# A nanobody against a HicA family toxin

Target, a type II toxin-antitoxin HicA family toxin from Dehalococcoidia: MTDERLIRKFLNDKTHITIDDCDRILASCGYYLKKSSGSHRGYHHKGFQPITIVQSKKTKYVKIPYVNRIIKNLRLEE

Starting nanobody: DVQLQASGGGSVQAGGSLRLSCVASQNISNFLQMGWYRQVPGSQRERVALISETLIFRAGSVEGRFTISRDNAKNSIYLQMNNLKPEDSAVYYCRAASDTPYWGQGTQVTVSS

Backbone model:
């Protein structure tokens, strides 16, 4: 998936964002996955606030509030 | 006290090329993202291209014709504009974002048919 398509997916298809989508977009913006306990997945970037999402065993999709936090923190809407 | 200096604008005929440069006053790895925007008088600024660490986004209207790149050693980003069209004529602004956006003063691009 191209970067343009990934950004459009986050903005326009928020119910179908996977953990892999989050890993990819956050890594492309300089965040790295820092190991977290339980179902929590934490991403860090020096000089910026960490971003945490919850990984569910019941669905491959990340819940919309976490998707919106990524959009806001990466300033994908400008 | 972030300063962005954009340059490389000018006049070209349709089908021509220009390369824009934007130099930042600090290490560009300190920004979450940088990008190019353009504005025609009487219209809102529109996003042309973004670049973060490895993430690249380009507006659909410039996909395949424009290429954004960065050079951390020179604290710079670039916009290579190929196959220019009259509708690409605008003032082009460099933007850098961290906790707040910073803007350069812009460089004029004029494409004549």
């Amino acid at each position: 998936m191209t970067d343009e398509r990934l950004i459009r997916k986050f903005l326009n298809d928020k119910t179908h964002i996977t953990i892999d989508d989050c890993d990819r977009i956050l890594a492309s913006c300089g965040y790295y996955l820092k190991k977290s306990s339980g179902s929590h997945r934490g991403y860090h970037h020096k000089g910026f606030q960490p971003i945490t999402i919850v990984q569910s065993k019941k669905t491959k999709y990340v819940k919309i509030p976490y998707v919106n936090r990524i959009i806001k923190n990466l300033r994908l809407e400008e | 006290d972030v300063q962005l200096q954009a340059s490389g604008g000018g006049s070209v005929q349709a089908g021509g090329s220009l390369r824009l440069s934007c130099v930042a006053s600090q290490n560009i790895s300190n920004f979450l993202q940088m990008g190019w925007y353009r504005q025609v008088p009487g219209s809102q600024r529109e996003r042309v291209a973004l670049i973060s660490e490895t993430l690249i986004f380009r507006a659909g209207s410039v996909e395949g014709r424009f290429t954004i790149s960065r050079d951390n050693a020179k604290n710079s980003i670039y916009l290579q504009m190929n196959n220019l069209k009259p509708e690409d004529s605008a003032v082009y602004y460099c933007r850098a974002a961290s906790d707040t956006p910073y803007w350069g003063q812009g460089t004029q691009v004029t494409v004549s048919s």

The site spans three stretches of the target: the N-terminus and first helix, a helix carrying Ser28 and Cys29, and the C-terminal tail from Leu74 to Glu78, with Phe48 nearby. The nanobody's CDR2 faces the first two, while CDR1, CDR3 and part of the framework meet the tail. Numbering is sequential along each chain, and every edit is to the binder.

All structures and effects here are computed predictions of the interface, not measurements. Each variant is built on, and compared with, the current lead, which is at first the starting nanobody.

## CDR3 and CDR2

Q: What happens when Arg95 in CDR3 is changed to Tyr?

A: Computed binding goes down sharply, and the variant has no dependable pose. Arg95 only grazes target Glu78, so its contacts do not explain so large a loss, though a positive charge may suit that acidic neighbor.

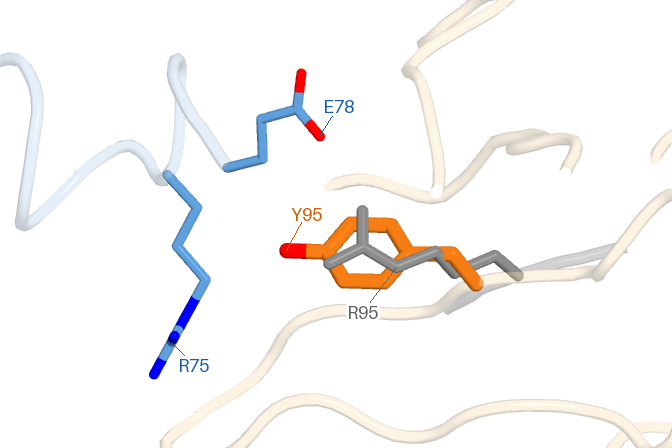
Arg95 to Tyr near target Arg75 and Glu78, with the old side chain gray, the new one orange and target residues blue. In every panel, a dashed line is a polar contact in that particular model; the text follows the consensus of the predictions, so the two can differ.

Q: What if Arg95 to Tyr comes with two CDR2 edits, Glu53 to Arg and Ile56 to Leu?

A: The predicted effect is negative. In the current lead, Glu53 pairs backbones with target Ser28 and rests on target Cys29 and Gly30, while the Ile56 backbone hydrogen-bonds to target Asp3. The variant cannot be placed reliably, and since Tyr95 causes that alone, we learn little about the CDR2 edits.

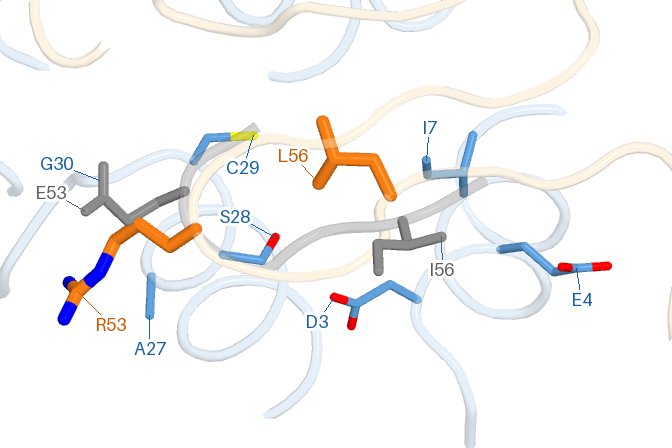
Glu53 to Arg and Ile56 to Leu, with target Asp3, Glu4, Ile7, Ser28 and Cys29.

Q: How does Phe57 to Asp fare in CDR2?

A: It is predicted to boost binding, and becomes the current lead. Phe57 lies against target Glu4, Ile7 and Arg8. Asp keeps the Ile7 contact and forms a salt bridge with Arg8, while binder Arg47 gains a hydrogen bond to the target Glu78 backbone. An acid seems to suit this partly charged helix face better than an aromatic ring, despite the like charge of Glu4.

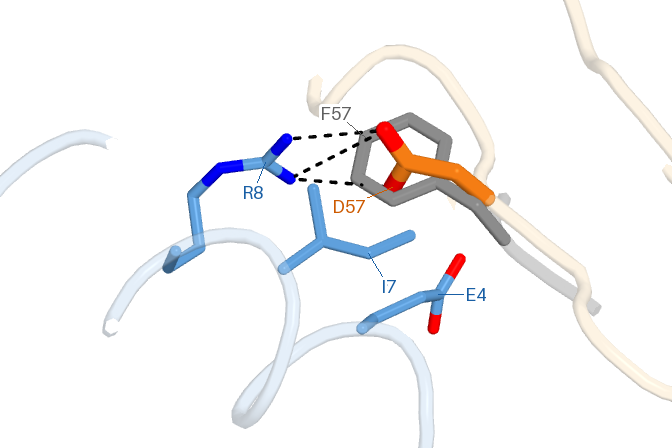
Phe57 to Asp, with target Glu4, Ile7 and Arg8.

Q: And next door, Ile56 to His?

A: This edit is predicted to be harmful. Ile56 now only brushes target Asp3, Glu4 and Ile7. His makes a backbone hydrogen bond to Asp3, but binder Arg58 loses its own to Glu4. The ring may gain one bond at the cost of unsettling the loop.

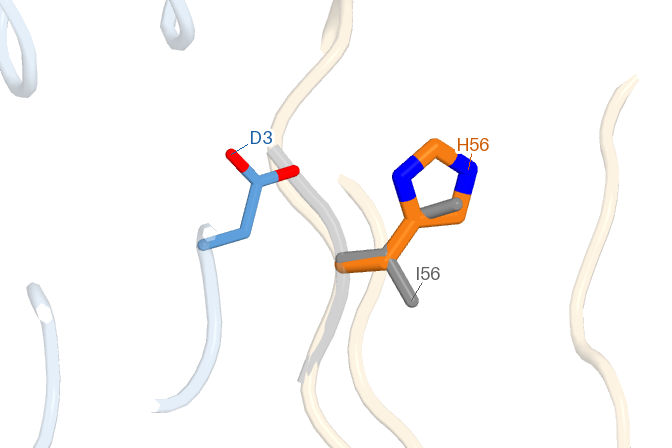
Ile56 to His beside target Asp3.

Q: Does removing a hydroxyl, Ser52 to Ala, matter in CDR2?

A: Computed binding goes up, and Ala52 joins Asp57 in the current lead. Both Ser and Ala sit against target Cys29, so the contacts offer no explanation. Possibly a hydroxyl with no partner on the target is costly to bury, whereas a methyl group is not.

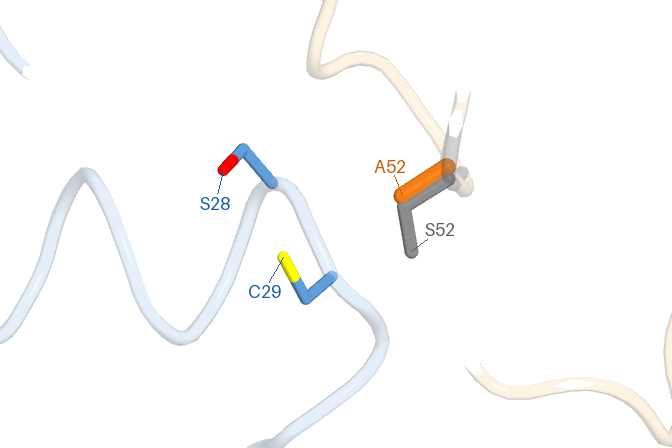
Ser52 to Ala, with target Ser28 and Cys29.

## The target's tail and neighboring helices

Q: What about one edit per CDR: Leu32 to Tyr, Glu53 to Ile and Asp99 to Glu?

A: The predicted effect is strongly negative. In the current lead, Leu32 nestles against target Phe48, Leu74 and Arg75, Glu53 pairs backbones with target Ser28, and the Asp99 backbone bonds to target Arg75. The variant has no convincing pose, and no single edit can be blamed.

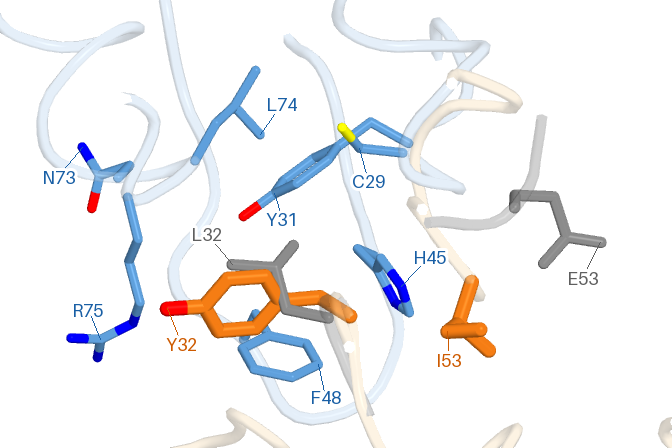
Leu32 to Tyr and Glu53 to Ile, laid onto the earlier design's pose, with target Cys29, Phe48, Leu74 and Arg75.

Q: Suppose we combine Leu55 to Ile and Arg58 to Asp in CDR2 with Arg95 to Tyr?

A: They are predicted to diminish binding greatly, and the pose is again uncertain. Leu55 lies among target Asp3, Ile7, Ser28 and Cys29, while Arg58 and Arg95 now form salt bridges with target Glu4 and Glu78. Removing both positive charges and putting an acid near Glu4 looks unfavorable, though Tyr95 alone might account for the loss.

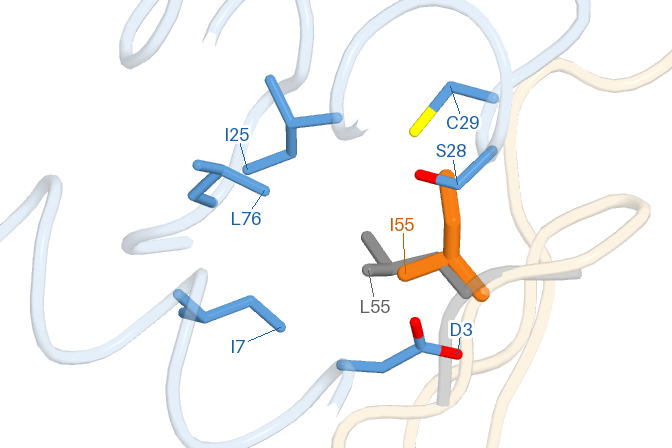
Leu55 to Ile, laid onto the earlier design's pose, with target Asp3, Ile7, Ile25, Ser28, Cys29 and Leu76.

Q: What does Ser98 to Glu do in CDR3?

A: Computed binding goes down a long way. The backbone hydrogen bond to target Arg75 survives, but Ser's contact with target Phe48 disappears. That seems too little to explain the drop; a long, charged side chain may simply fit poorly beside the aromatic ring.

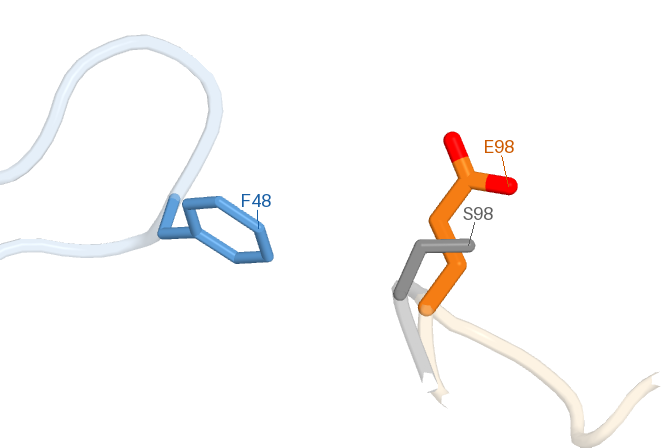
Ser98 to Glu beside target Phe48.

Q: How about Leu32 to Asn in CDR1?

A: The predicted effect is negative. Leu touches target Phe48, Leu74 and Arg75, whereas Asn keeps only Phe48, and binder Ser98 loses its own Phe48 contact. Small gains at binder Arg47 and Ile56 do not compensate. The two side chains are similar in size, which suggests that this patch prefers a hydrophobic one.

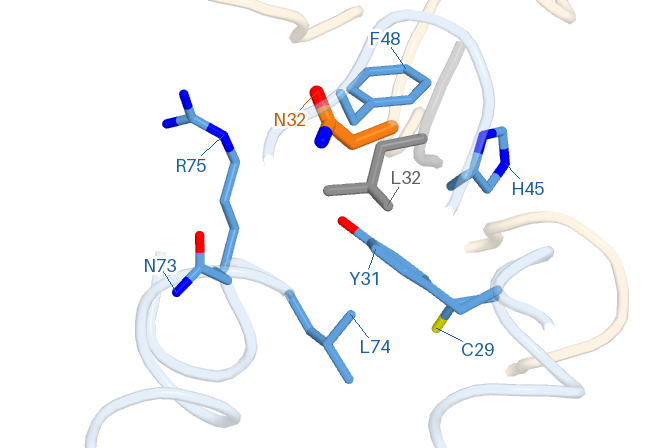
Leu32 to Asn, with target Phe48, Leu74, Arg75 and their neighbors.

Q: What follows from Arg58 to Leu?

A: It is predicted to diminish binding. Arg58 holds target Glu4 through a salt bridge and a backbone hydrogen bond. Leu gives up both, and its backbone bonds to target Arg8 instead. Some like-charge pairs are relieved elsewhere, but the lost salt bridge apparently matters more.

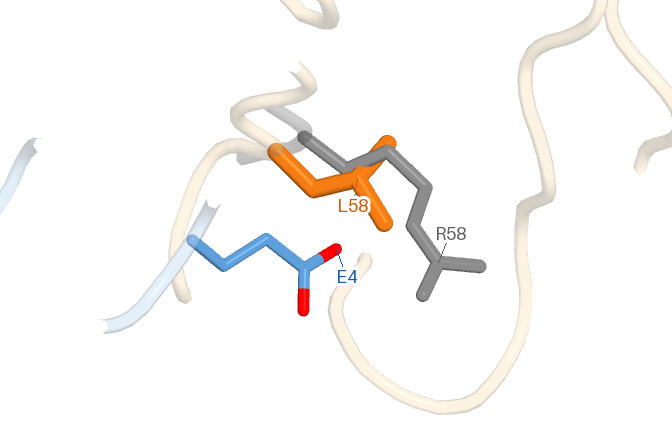
Arg58 to Leu beside target Glu4.

## CDR1 and CDR2 across the site

Q: What if Ile28 to Leu and Gln33 to Asn in CDR1 accompany Ile56 to Ser?

A: Computed binding goes up substantially, and all three edits enter the current lead. Binder residue 28 has no lasting target contact either way. Asn33 keeps Gln's hydrogen bond to the target Leu74 backbone but drops the one to Arg75.

Where Ile56 made only glancing contacts, Ser hydrogen-bonds to target Thr2 and pairs backbones with target Asp3. Binder Ile51 also reaches Thr2, and Ala52 moves from target Cys29 to Ser28. A small polar residue may let CDR2 settle against the N-terminus in a way that His did not, but the credit belongs to the trio.

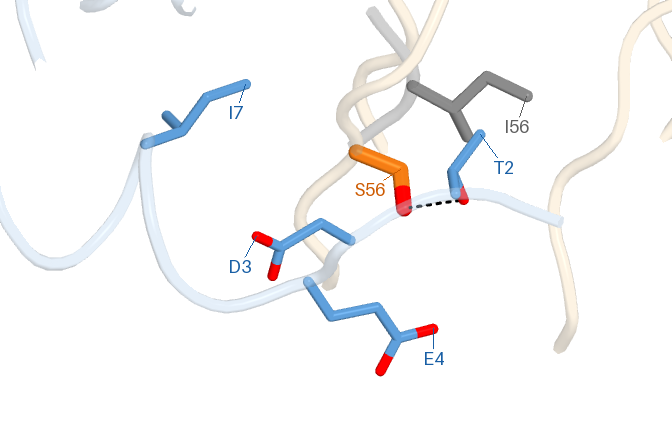
Ile56 to Ser, with target Thr2, Asp3, Glu4 and Ile7.

Q: What do Ala52 to Leu, Leu55 to Phe and Ser98 to Gly do together?

A: They are predicted to be harmless but no real help, so the current lead stays. Leu52 extends beyond Ala's contact with target Ser28 to Ile7, Ile25, Cys29 and Leu76. Phe55 keeps most of Leu's packing, trading target Ile25 for Arg24, but loses the backbone bond to Ser28. Gly98 retains the backbone bond to target Arg75.

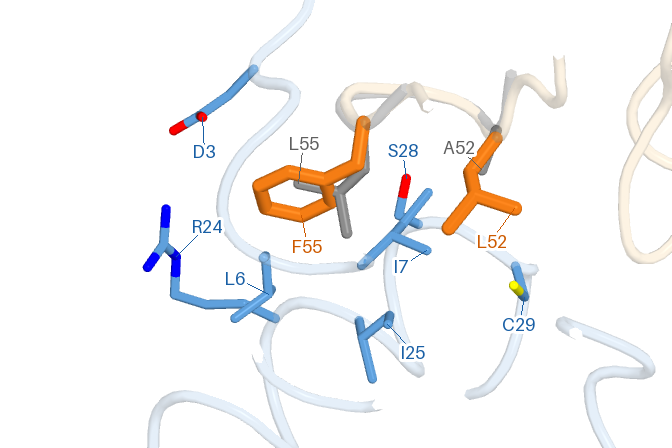
Leu55 to Phe and Ala52 to Leu, with target Asp3, Leu6, Ile7, Arg24, Ile25, Ser28 and Cys29.

Q: And Ala52 to Leu by itself?

A: Computed binding goes down. Leu again reaches target Ile7, Ile25, Ser28 and Cys29, but binder Ile51 and Ser56 let go of target Thr2, and binder Thr54 loses its backbone pairing with target Asp3. The added bulk probably pushes CDR2 off the N-terminus. In the previous variant, Phe55, Gly98 or both apparently offset that cost.

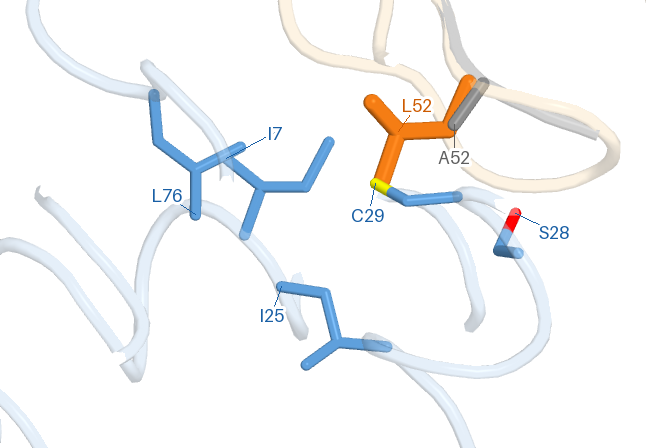
Ala52 to Leu, with target Ile7, Ile25, Ser28, Cys29 and Leu76.

Q: How do Phe31 to Arg and Asn33 to Tyr in CDR1 fare with Arg95 to Ile?

A: The set is predicted to be very harmful, and yields no trustworthy pose. Phe31 hardly meets target Cys29, but Asn33 bonds to the target Leu74 backbone and Arg95 forms a salt bridge with target Glu78. Disturbing two holds on the tail is a plausible cause, though the edits cannot be separated.

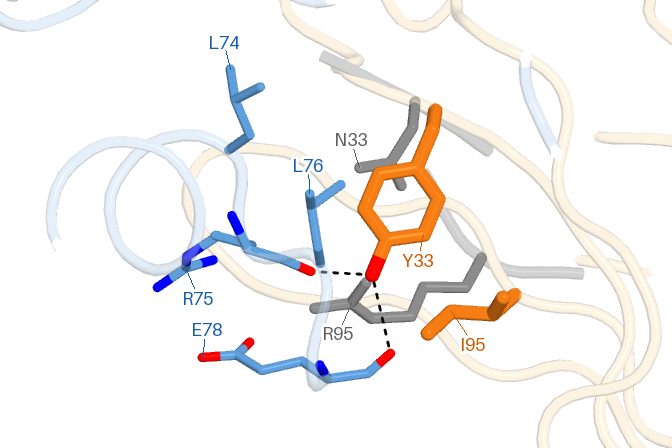
Asn33 to Tyr and Arg95 to Ile, with target Leu74, Arg75, Leu76 and Glu78.

Q: What about Ser29 to Gly, Asn30 to Thr and Asn33 to Met, all in CDR1?

A: The predicted effect is negative and large. Binder positions 29 and 30 have at most faint contacts, before or after. Met33 exchanges the hydrogen bond to target Leu74 for packing on Ile7 and Leu76, while binder Tyr37 and Arg47 lose contacts with target Glu78. Hydrophobic packing may be a poor substitute for that bond, although Gly29 and Thr30 could also reshape the loop.

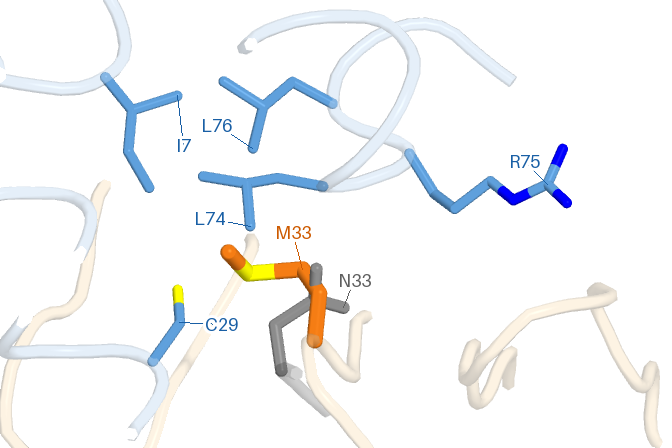
Asn33 to Met, with target Ile7, Cys29, Leu74, Arg75 and Leu76.

## Along the target's N-terminus and first helix

Q: What happens with Asp57 to Pro?

A: Computed binding goes down steeply. Pro lies against target Asp3, Glu4 and Ile7, with no salt bridge to Arg8. The pose shifts, and binder Arg47 loses its hydrogen bonds to the backbone of target Leu76 and Glu78. Pro restricts the backbone as well as removing the charge, so it may distort CDR2.

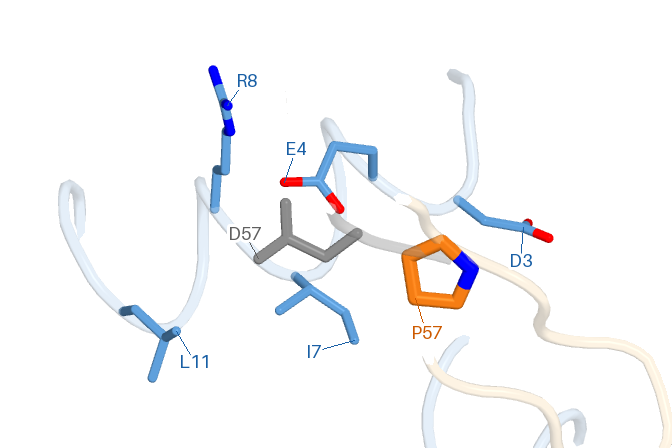
Asp57 to Pro, with target Asp3, Glu4, Ile7, Arg8 and Leu11.

Q: What if we introduce Asn33 to Trp, Thr54 to Tyr and Leu55 to Tyr?

A: Together they are predicted to diminish binding severely. Trp33 keeps the bond to target Leu74 and adds contact with Arg75. Tyr54 merely rests on target Ser28, losing Thr's hydrogen bonds to Ser28 and Asp3. Tyr55 leaves target Ile25 and Ser28 and bonds to the backbone of Glu4, Leu6 and Ile7. The rings may disrupt the way CDR2 bridges the two helices, but none is tested alone.

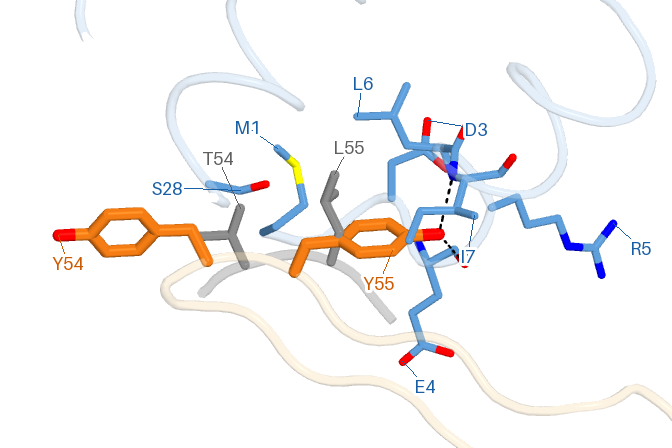
Leu55 to Tyr and Thr54 to Tyr, with target Asp3, Glu4, Leu6, Ile7 and Ser28.

Q: Does lengthening the side chain, Asp57 to Glu, make a difference?

A: The predicted effect is about neutral, and Asp57 stays. Glu still touches target Ile7, but neither it nor binder Glu63 now forms a salt bridge with target Arg8. That bridge therefore looks dispensable, and an acidic, water-friendly side chain may be enough here.

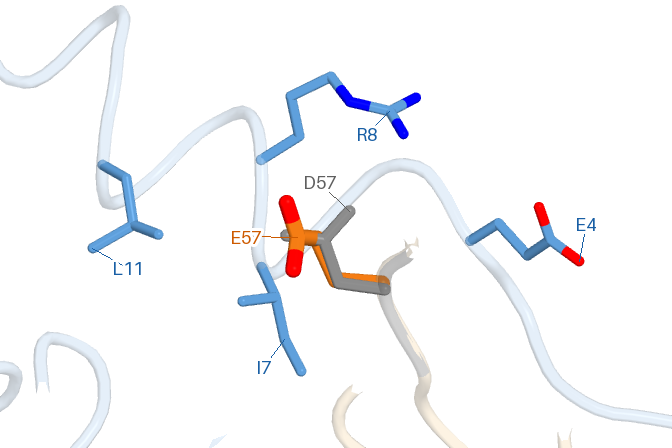
Asp57 to Glu, with target Glu4, Ile7, Arg8 and Leu11.

Q: How does Ile51 to Met fare in CDR2?

A: It is predicted to be very harmful. Ile51 leans on target Thr2, whereas Met finds no stable contact. Binder Tyr37 and Arg47 also lose holds on target Glu78 and Leu76, and gains at binder Arg95 and Ser98 do not compensate. Such distant changes suggest that the branched Ile helps position the binder.

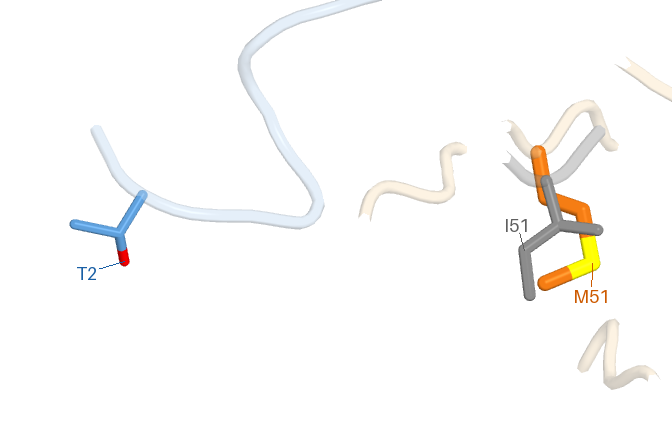
Ile51 to Met beside target Thr2.

## The whole interface

The best design carries Phe57 to Asp, Ser52 to Ala, Ile28 to Leu, Gln33 to Asn and Ile56 to Ser. Its predicted binding is far better than the starting nanobody's, and its interface is modelled with confidence.

Its sequence is: DVQLQASGGGSVQAGGSLRLSCVASQNLSNFLNMGWYRQVPGSQRERVALIAETLSDRAGSVEGRFTISRDNAKNSIYLQMNNLKPEDSAVYYCRAASDTPYWGQGTQVTVSS

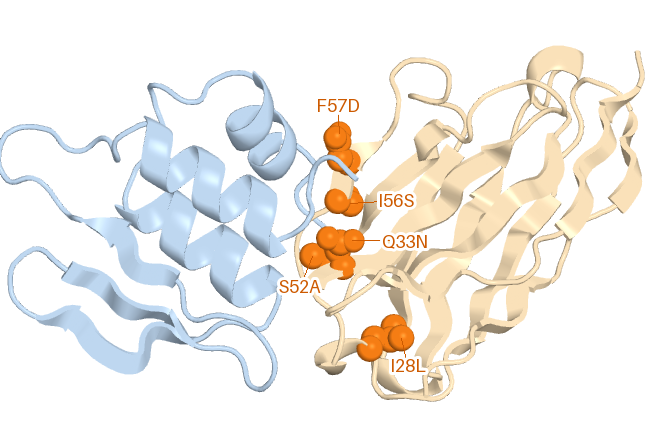
The final complex, with the target pale blue, the binder pale orange and side chains that differ from the start as orange spheres.

Q: What does this target want from a binder?

A: The predictions favor a compact CDR2 spanning the target's N-terminus and the helix at Ser28. That means a branched Ile51 against target Thr2, a small nonpolar Ala52, and an acid at binder position 57 near target Arg8, with Arg58 facing target Glu4. Hydrogen-bonding Thr54 and Ser56 and hydrophobic Leu55 complete this surface, though the evidence for them comes mostly from combined edits.

At the tail, the predictions favor hydrophobic Leu32 against target Phe48 and Leu74, a small residue at binder position 98, and Arg95 near target Glu78. Binder Asn33 and the unedited Tyr37 and Arg47 hydrogen-bond to the tail's backbone.

They disfavor Met51, His56, Pro57, Asn32, Glu98, Leu52 on its own, and the loss of Arg58 or Arg95. Extra packing is not expected to help when it costs the hydrogen bonds at either end of the site.